# Reading a Nanobody Interface on a RelE/ParE-Family Toxin

The surface at stake is mostly helical. It mixes exposed aromatic rings with acidic and basic side chains, and a small strand region lies at its edge. It belongs to a type II toxin-antitoxin system RelE/ParE family toxin from a Planctomycetota bacterium, and the binder covering it is a nanobody. Structures and binding outcomes alike are computed here, the outcomes by scoring modelled interfaces; nothing is measured.

Target sequence: MTTAYRLTPKAREGFHRIAFYVEERFGREVAERVVTDLENGFELLARNPDIGHRREDLTPDERVLFWSVGPTLIAYRSNPEWLEVLFVERGDIDWERLLTERLD

Starting nanobody sequence: QVQLVESGGGSVQAGGSLRLSCAASGYTGSILSVAWFRQAPGKGDERVAVIDVEGGSTNYADSVKGRFTISQDNAKNTVYLQMNSLKPEDTALYYCASISLRRGGGFTFNWGQGTQVTVSS

A model of the two together, with the target as the first chain:
């Protein structure tokens, strides 16, 4: 299985922002570990797409599930053939605004 | 494995300009994003500019907006930082960091050794 998940453009932007933020705040070694942890999270979700939970307070779309990796929240949905990672952002941001403005 | 090599640093008087280059080699997948950081003596790292290579979108620290421009040449696997109107407080070791997608999947985080920029008054 060469690709079990893919990141949307918005998810990639969030992932990169988090990695570079962590490097700025905590240094290169911590940033590398965070990237590894997030990648392991994507792989875990691709193998186990049901483990996430709904956030009806954030989106009415029942296909969108959420999973935390440390302080980072992953929004995703699953297709029959691959996992789609929709957003990767810190859990403490305004997710309601993000999902309203960026889902389309 | 991806290696990043910076060049273009040096000494310049305040008000001057420099152009830094970040060249990637050893590439076996896609470079997705590149950031320029700087590290001044006694201070932590500061992210000064980021480019999303595929989409071309850019972001800058407030301290450099209007003076620095990040750009890319994908044919050469090189990202540039054009630094104009330089100030003594821009003195730092500048380095680039990248996030790349490996050909077999998965992400790698890489950074270079940096190039020194010194701005004298």
């Amino acid at each position: 299985m060469t690709t079990a998940y893919r990141l949307t453009p918005k998810a990639r932007e969030g992932f990169h922002r988090i990695a570079f933020y962590v490097e700025e705040r905590f240094g290169r070694e911590v940033a590398e570990r965070v990237v590894t942890d997030l990648e392991n999270g994507f792989e875990l979700l691709a193998r186990n797409p049901d483990i996430g939970h709904r956030r009806e307070d954030l989106t009415p779309d029942e296909r969108v599930l959420f999973w935390s990796v440390g302080p980072t929240l992953i929004a995703y949905r699953s297709n029959p053939e691959w996992l789609e990672v929709l957003f990767v952002e810190r859990g403490d941001i305004d997710w309601e605004r993000l999902l309203t403005e960026r889902l389309d | 494995q991806v290696q990043l090599v910076e060049s273009g640093g040096g000494s310049v008087q305040a008000g001057g300009s420099l152009r830094l280059s970040c060249a990637a080699s050893g590439y076996t997948g896609s470079i997705l994003s590149v950031a320029w950081f700087r590290q001044a003596p006694g201070k932590g790292d500061e992210r000064v500019a980021v480019i999303d290579v595929e989409g071309g979108s850019t972001n800058y620290a407030d301290s450099v907006k209007g003076r620095f421009t990040i750009s890319q040449d994908n044919a050469k696997n090189t990202v540039y930082l054009q630094m104009n109107s330089l100030k003594p407080e821009d003195t730092a070791l500048y380095y680039c960091a990248s996030i790349s997608l490996r050909r077999g999947g998965g992400f790698t985080f890489n950074w270079g050794q940096g190039t020194q920029v010194t701005v004298s008054s």

Residues are numbered sequentially along each chain, not by an antibody scheme. In the starting model, the target's F20 sits at the center, touched by the binder's S33, A35, F37, V50, I99 and F109. Binder F107 reaches target Y5, L7, F15, E39 and F42. Around this greasy core, binder E54 forms a salt bridge with target R12, while binder D45 and D52 sit near target E23 and E13, like charge facing like.

Each trial mutates the best design so far, the incumbent.

## CDR1 and the CDR3 loop

Trial 1 combines S33→Y in CDR1 with G104→N and F107→L in CDR3. Predicted binding strength for the S33→Y, G104→N, F107→L variant seems higher than for the incumbent, so all three mutations carry forward. Y33 keeps S33's contacts with target H16 and F20 and adds R12. N104 only grazes T3 and Y5, where G104 had no steady contact. L107 keeps L7 and F15 but gives up Y5, E39 and F42, and the E54 salt bridge to R12 disappears. With contacts both won and lost, the model does not show which mutation helps.

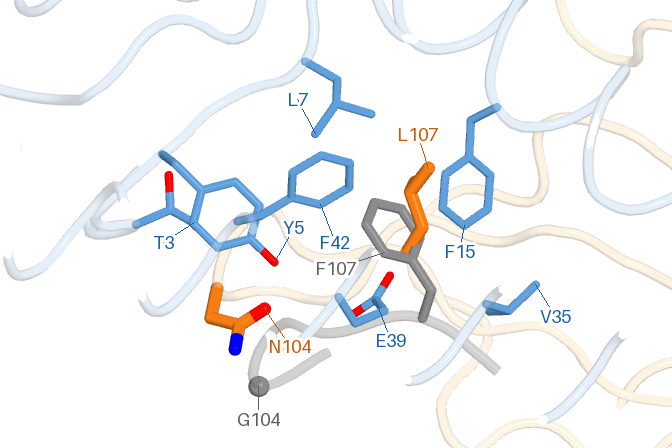
Close-up of F107→L and G104→N near target Y5, L7, F15 and E39, with old side chains gray, new ones orange and target residues blue. Here and below, any dashes link polar atoms that lie close in one sampled model; the discussion ignores those that don't recur across predictions.

Trial 2 combines Y33→S in CDR1 with A97→S in CDR3. Binding after Y33→S and A97→S is predicted to be better than that of the incumbent, and both mutations carry forward. S33 gives up R12 but now hydrogen-bonds to target H16 while still packing on F20. S97 hydrogen-bonds to target E23, which A97 only brushed; alanine has no side-chain group that could do this. The E54 salt bridge to R12 returns, and so does the awkward closeness of D52 to E13. The two new hydrogen bonds may explain the gain, but the trial cannot divide credit between them.

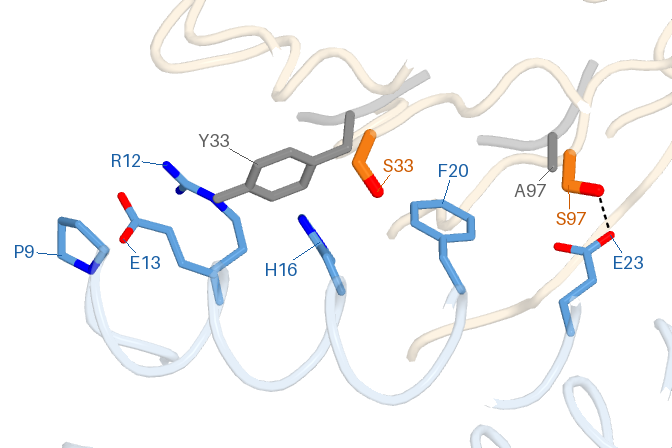
Close-up of Y33→S and A97→S, with target R12, H16, F20 and E23 among the residues drawn.

## The CDR3 tip and its neighbors

Trial 3 combines I99→V, G106→D and L107→F, all in CDR3. The binder is altered by these three mutations, and its predicted grip on the target is thereby greatly loosened; the incumbent stays. In the incumbent, I99 packs on target F15, H16 and F20, while L107 packs on F15 and F42 and its backbone hydrogen-bonds to E39. The variant has no reliable modelled placement, so its new contacts cannot be read. One plausible problem is D106, which brings a negative charge to a position beside E39.

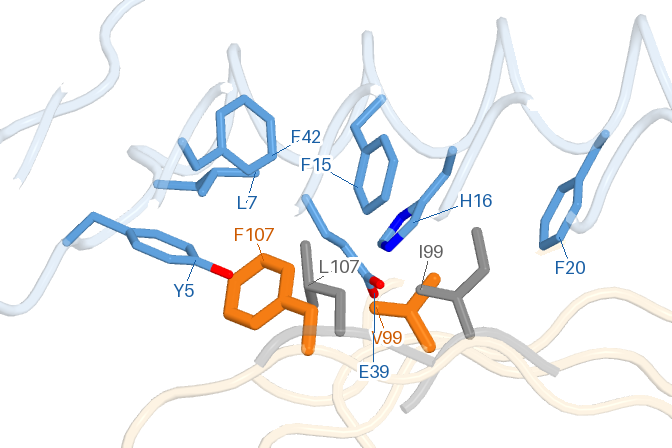
Close-up of L107→F and I99→V, with target F15, F20, E39 and F42 among the residues drawn.

Trial 4 combines I99→V and G106→N in CDR3. Note on I99→V with G106→N: predicted binding goes down, and the incumbent stays. V99 still packs on target F15, H16 and F20, and N106 settles against E39, which G106 only grazed. The contact pattern therefore looks intact. Valine is slightly smaller than isoleucine, so it may cover less greasy surface, though N106 could equally be at fault.

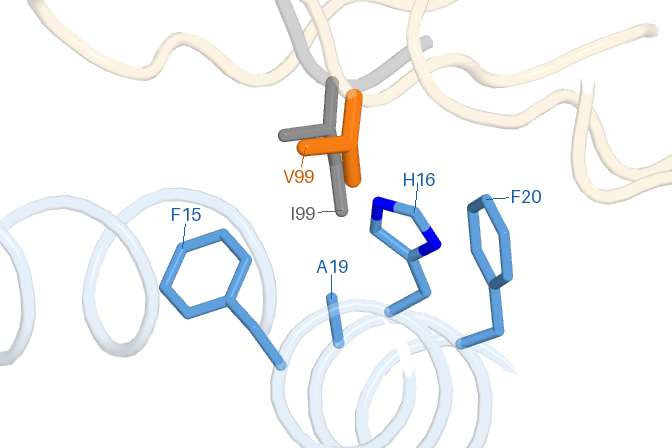
Close-up of I99→V with target F15, H16, A19 and F20.

Trial 5 combines V34→T in CDR1, E54→P in CDR2 and I99→V in CDR3. So here's the deal with this variant: it is predicted to bind the target worse, and the incumbent stays. T34 brushes F20 just as V34 did, and V99 keeps the contacts of I99. The clearer change is at position 54, where uncharged proline cannot keep the salt bridge to target R12. The S33 hydrogen bond to H16 is lost as well. The lost charge pairing is a likely contributor, not a proven cause.

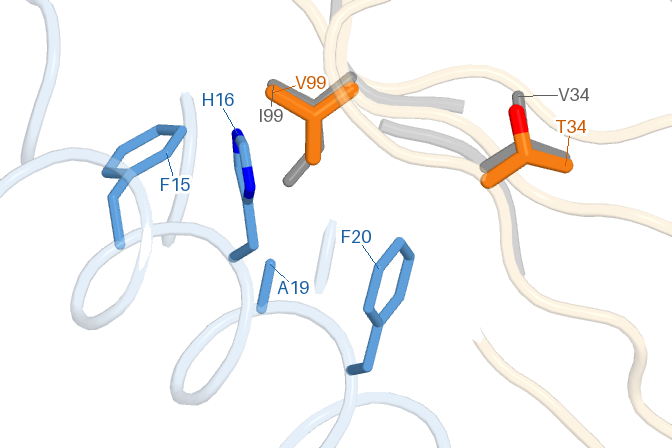
Close-up of I99→V and V34→T with target F15, H16, A19 and F20.

## CDR2 and the aromatic anchor

Trial 6 combines E54→D in CDR2 with L107→K and F109→N in CDR3. Predicted binding strength for this variant seems far lower than for the incumbent, which stays. F109 is the incumbent's broadest contact, packing on target F20, E23, R28, A31, E32 and V35. The variant's placement is too uncertain to read. Still, K107 and N109 put polar groups where greasy ones had packed, a probable handicap. D54 keeps the negative charge on a shorter side chain.

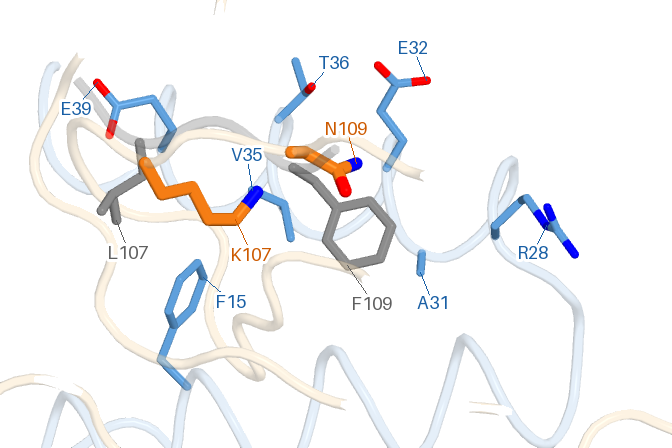
Close-up of F109→N and L107→K laid onto the earlier design's pose, with target F15, A31, V35 and E39 among the residues drawn.

Trial 7 combines A35→S in CDR1 with T108→I in CDR3. Binding after A35→S and T108→I is predicted to be much worse than that of the incumbent, which stays. The whole binder shifts in the model. A35 had packed on target F20, whereas S35 only skims it, and S33 loses its packing on H16 and F20. R47 gains a side-chain hydrogen bond to the backbone of F20, evidently without making up the difference. Serine's polarity may suit the F20 ring less well, but T108→I could also have contributed.

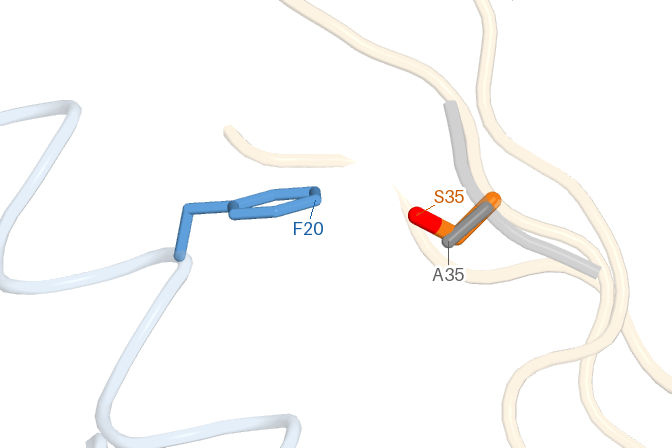
Close-up of A35→S at target F20, with the old binder laid onto the new pose.

Trial 8 combines S33→N in CDR1 with I99→L in CDR3. The binder is altered at both positions, and its predicted grip is thereby greatly loosened; the incumbent stays. S33 had hydrogen-bonded to target H16, and I99 had packed close by on F15, H16 and F20. Both replacements are chemically mild, and with no dependable pose the contacts do not explain so large a drop.

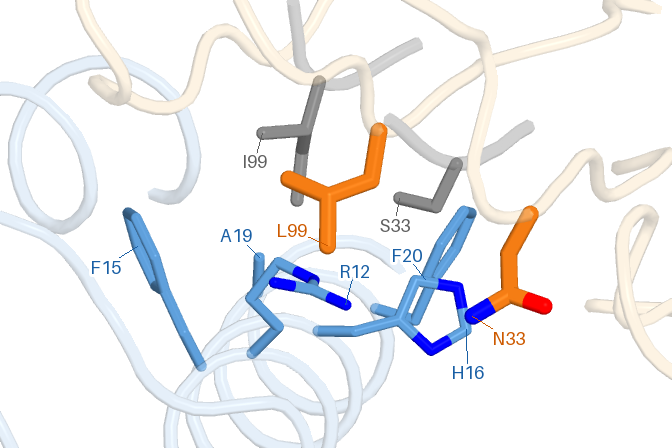
Close-up of I99→L and S33→N, with target F15, H16 and F20 among the residues drawn.

Trial 9 combines L32→N in CDR1, E54→H in CDR2 and F109→H in CDR3. Note on this variant: predicted binding goes down sharply, and the incumbent stays. L32 had packed on target R12, E54 had paired with the same arginine, and F109 had filled the greasy patch around F20 and V35. No trustworthy pose remains. H109 is still aromatic but smaller and more polar than phenylalanine, which may suit that patch poorly.

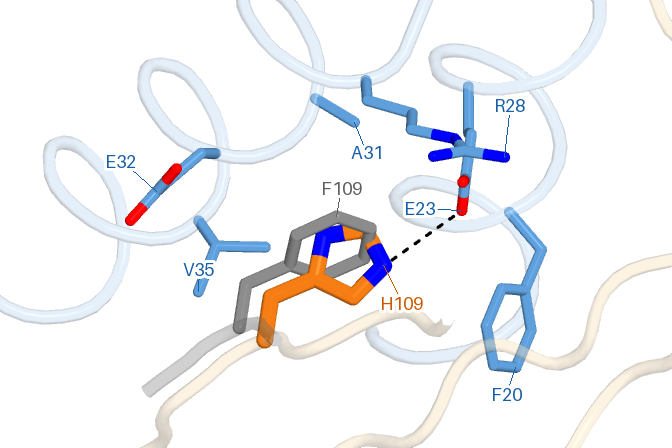
Close-up of F109→H, with target F20, E23, A31 and V35 among the residues drawn.

Trial 10 combines E54→I and G55→Y in CDR2. So here's the deal with this variant: it is predicted to bind the target much worse, and the incumbent stays. I54 has no charge to pair with target R12, which probably hurts. G55 had made no steady contact, so Y55 adds bulk at a position that was not helping directly. The new pose is too uncertain to separate the two effects.

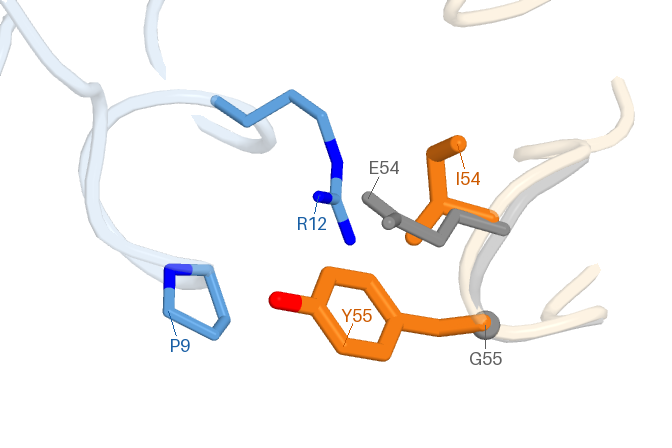
Close-up of G55→Y and E54→I laid onto the earlier design's pose, with target P9 and R12.

## The E23 contact and the CDR3 core

Trial 11 combines G55→S in CDR2 with S97→A and R103→P in CDR3. Predicted binding strength for this variant seems far lower than for the incumbent, which stays. A97 cannot make the side-chain hydrogen bond that S97 gives target E23, a likely cost. Positions 55 and 103 had no steady target contact, yet either mutation might disturb its loop. The model offers no confident placement to settle the matter.

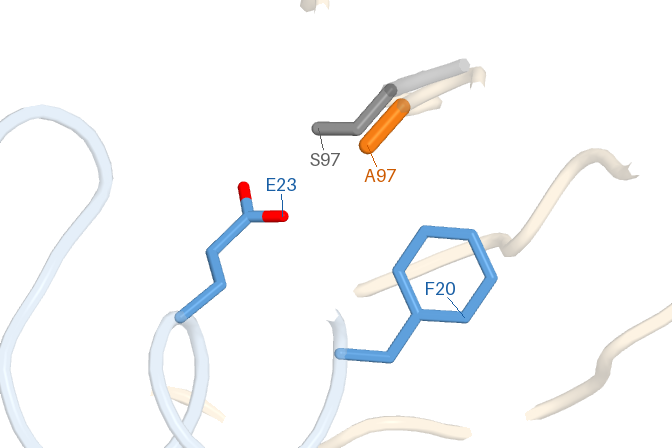
Close-up of S97→A with target F20 and E23.

Trial 12 combines L107→I and F109→Y in CDR3. Binding after L107→I and F109→Y is predicted to be worse than that of the incumbent, which stays. I107 packs on target Y5, F15, E39 and F42, but the backbone hydrogen bond to E39 is gone. Y109 gains a hydrogen bond to E23 and loses its packing on F20 and R28. The new polar contact perhaps does not repay the lost packing.

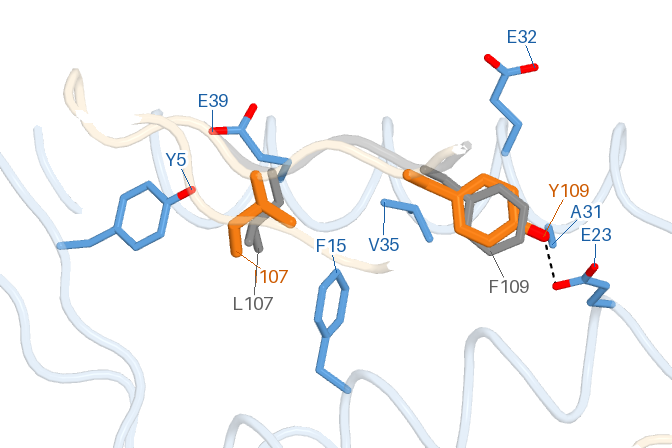
Close-up of F109→Y and L107→I, with target F15, E23, V35 and E39 among the residues drawn.

Trial 13 combines L32→I in CDR1 with S97→T and I99→T in CDR3. The binder is altered at these three positions, and its predicted grip is thereby loosened; the incumbent stays. I32 still packs on target R12, and T97 keeps the hydrogen bond to E23 while adding packing on F20. T99, however, loses H16, and S33 loses its hydrogen bond to that histidine. Threonine is more polar than isoleucine, so T99 is a reasonable suspect.

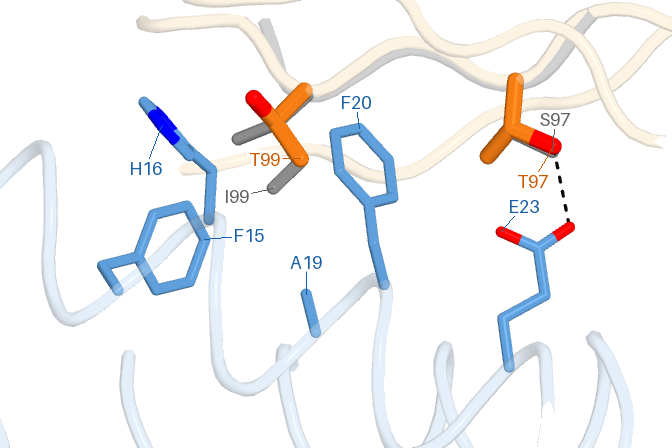
Close-up of I99→T and S97→T, with target F15, H16, F20 and E23 among the residues drawn.

Trial 14 combines E54→R in CDR2 with S97→W and F109→Y in CDR3. Note on this variant: predicted binding goes down sharply, and the incumbent stays. R54 would replace an attraction to target R12 with a repulsion, while W97 puts a very large side chain where a small serine had met E23. Either could be damaging, and the pose is not reliable enough to choose between them.

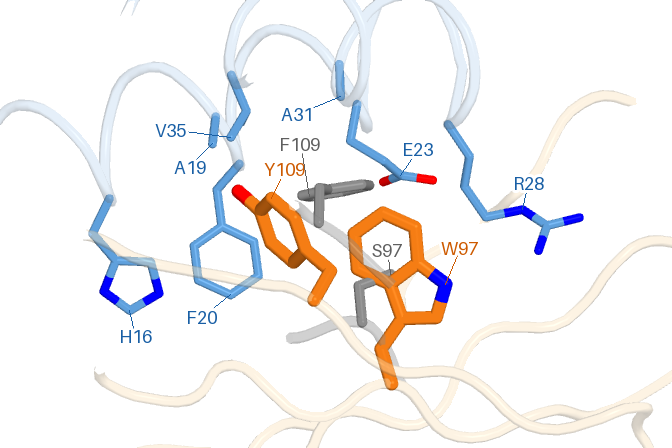
Close-up of F109→Y and S97→W, with target F20, E23, R28 and V35 among the residues drawn.

Trial 15 combines T108→V and F109→Y in CDR3. So here's the deal with this variant: it is predicted to bind the target worse, and the incumbent stays. T108 had merely grazed target V35, and V108 makes no steady contact. Y109 again gains the E23 hydrogen bond while losing F20 and R28. Lost packing is the likelier reason, though Y109 has not been tried alone.

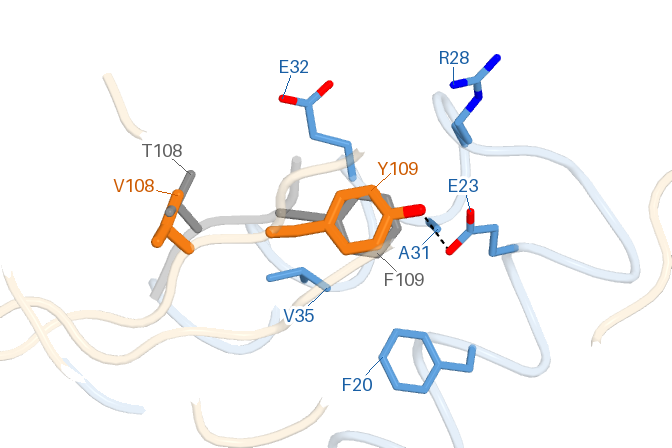
Close-up of F109→Y and T108→V, with target F20, E23, R28 and V35 among the residues drawn.

## Charge and polarity across the loops

Trial 16 combines E54→H in CDR2 with S97→H in CDR3. Predicted binding strength for this variant seems far lower than for the incumbent, which stays. H54 lacks the negative charge that paired with target R12, and H97 is much bulkier than the serine that had bonded to E23. Either change may hurt, but the modelled pose is too unsure to show how.

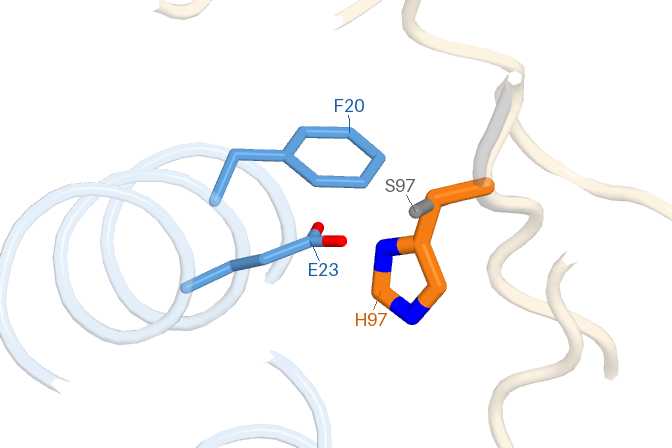
Close-up of S97→H laid onto the earlier design's pose, with target F20 and E23.

Trial 17 combines I99→T, L107→H and F109→R in CDR3. Binding after these three mutations is predicted to be much worse than that of the incumbent, which stays. The three original side chains together cover target F15, F20, V35 and F42. All the replacements are more polar, which probably weakens that greasy contact, although no confident pose shows where they go.

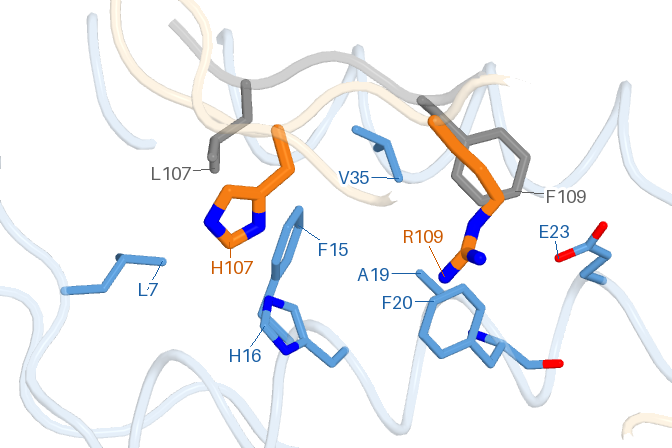
Close-up of F109→R and L107→H laid onto the earlier design's pose, with target F15, F20, E23 and V35 among the residues drawn.

Trial 18 combines S33→E in CDR1 with T108→L in CDR3. The binder is altered at both positions, and its predicted grip is thereby greatly loosened; the incumbent stays. S33 had bonded to target H16 and packed on F20. E33 is larger and charged, a doubtful neighbor for the F20 ring. The model gives no clear placement, and the share owed to L108 is unknown.

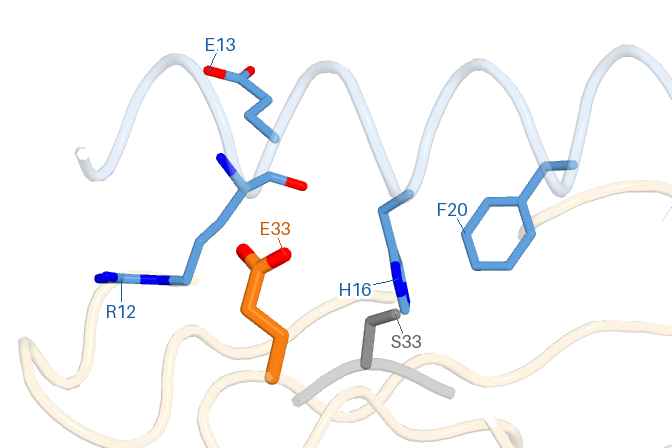
Close-up of S33→E with target R12, E13, H16 and F20.

Trial 19 combines S33→L and A35→K in CDR1. Note on S33→L with A35→K: predicted binding goes down sharply, and the incumbent stays. L33 cannot make the side-chain hydrogen bond to target H16, and K35 brings a long, charged side chain to a spot where small A35 had packed on F20. K35 looks the harsher change, but the pose is unreliable and the two were not separated.

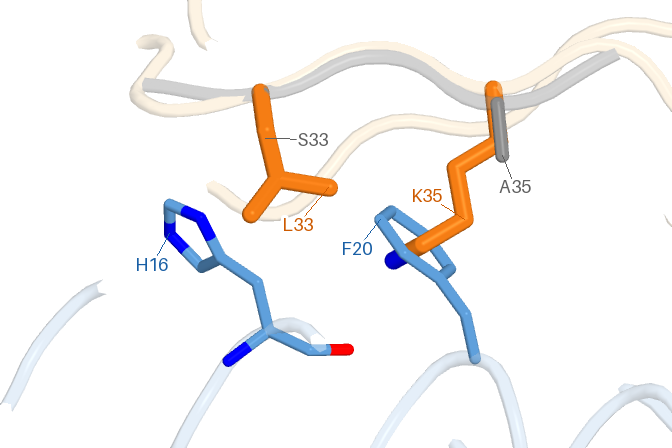
Close-up of S33→L and A35→K laid onto the earlier design's pose, with target H16 and F20.

## The whole interface

The best design is the one that emerged from trial 2. Compared with the start it carries A97→S, G104→N and F107→L, with position 33 back to serine. Its predicted binding is far better than the starting design's, and its modelled interface is held with moderate confidence.

Final nanobody sequence: QVQLVESGGGSVQAGGSLRLSCAASGYTGSILSVAWFRQAPGKGDERVAVIDVEGGSTNYADSVKGRFTISQDNAKNTVYLQMNSLKPEDTALYYCSSISLRRNGGLTFNWGQGTQVTVSS

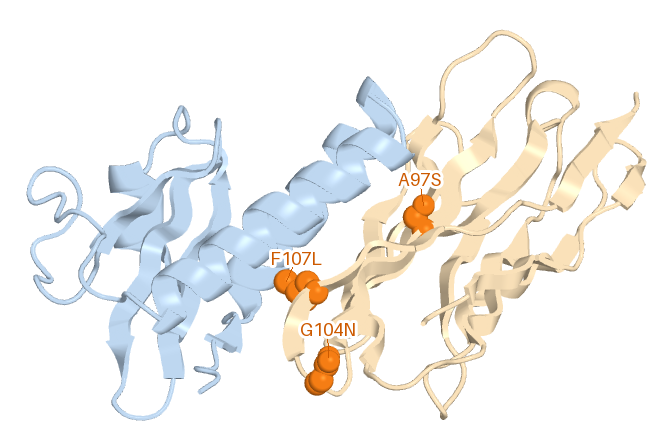
The whole final complex, with the target pale blue, the binder pale orange and the side chains that differ from the start shown as orange spheres.

## What this target wants from a binder

The predictions favor a greasy CDR3 core with small polar contacts around it. At position 109 they favor phenylalanine, packed among target F20, A31 and V35; every variant with tyrosine, histidine, asparagine or arginine there fares worse, always alongside other mutations. At 107, leucine suits target F15 and F42. At 99, isoleucine suits F15, H16 and F20, and even valine appears only in weaker variants.

Near F20, they favor small side chains: alanine at 35, and serine at 33 and 97, where it can also hydrogen-bond to target H16 and E23. Tyrosine at 33 did feature in the first improvement, so that preference is not absolute. At 54, glutamate offers target R12 an opposite charge, and all its replacements appear in weaker variants. Yet the first improvement came without that salt bridge, so it looks helpful rather than essential.

What to avoid, on these predictions, is polar or charged groups in the greasy core, bulk at 97, and positive charge facing R12. Keeping contacts is no guarantee either, as the valine variants at 99 show. Most mutations were tested in company, so these preferences are good starting hypotheses, best checked one mutation at a time.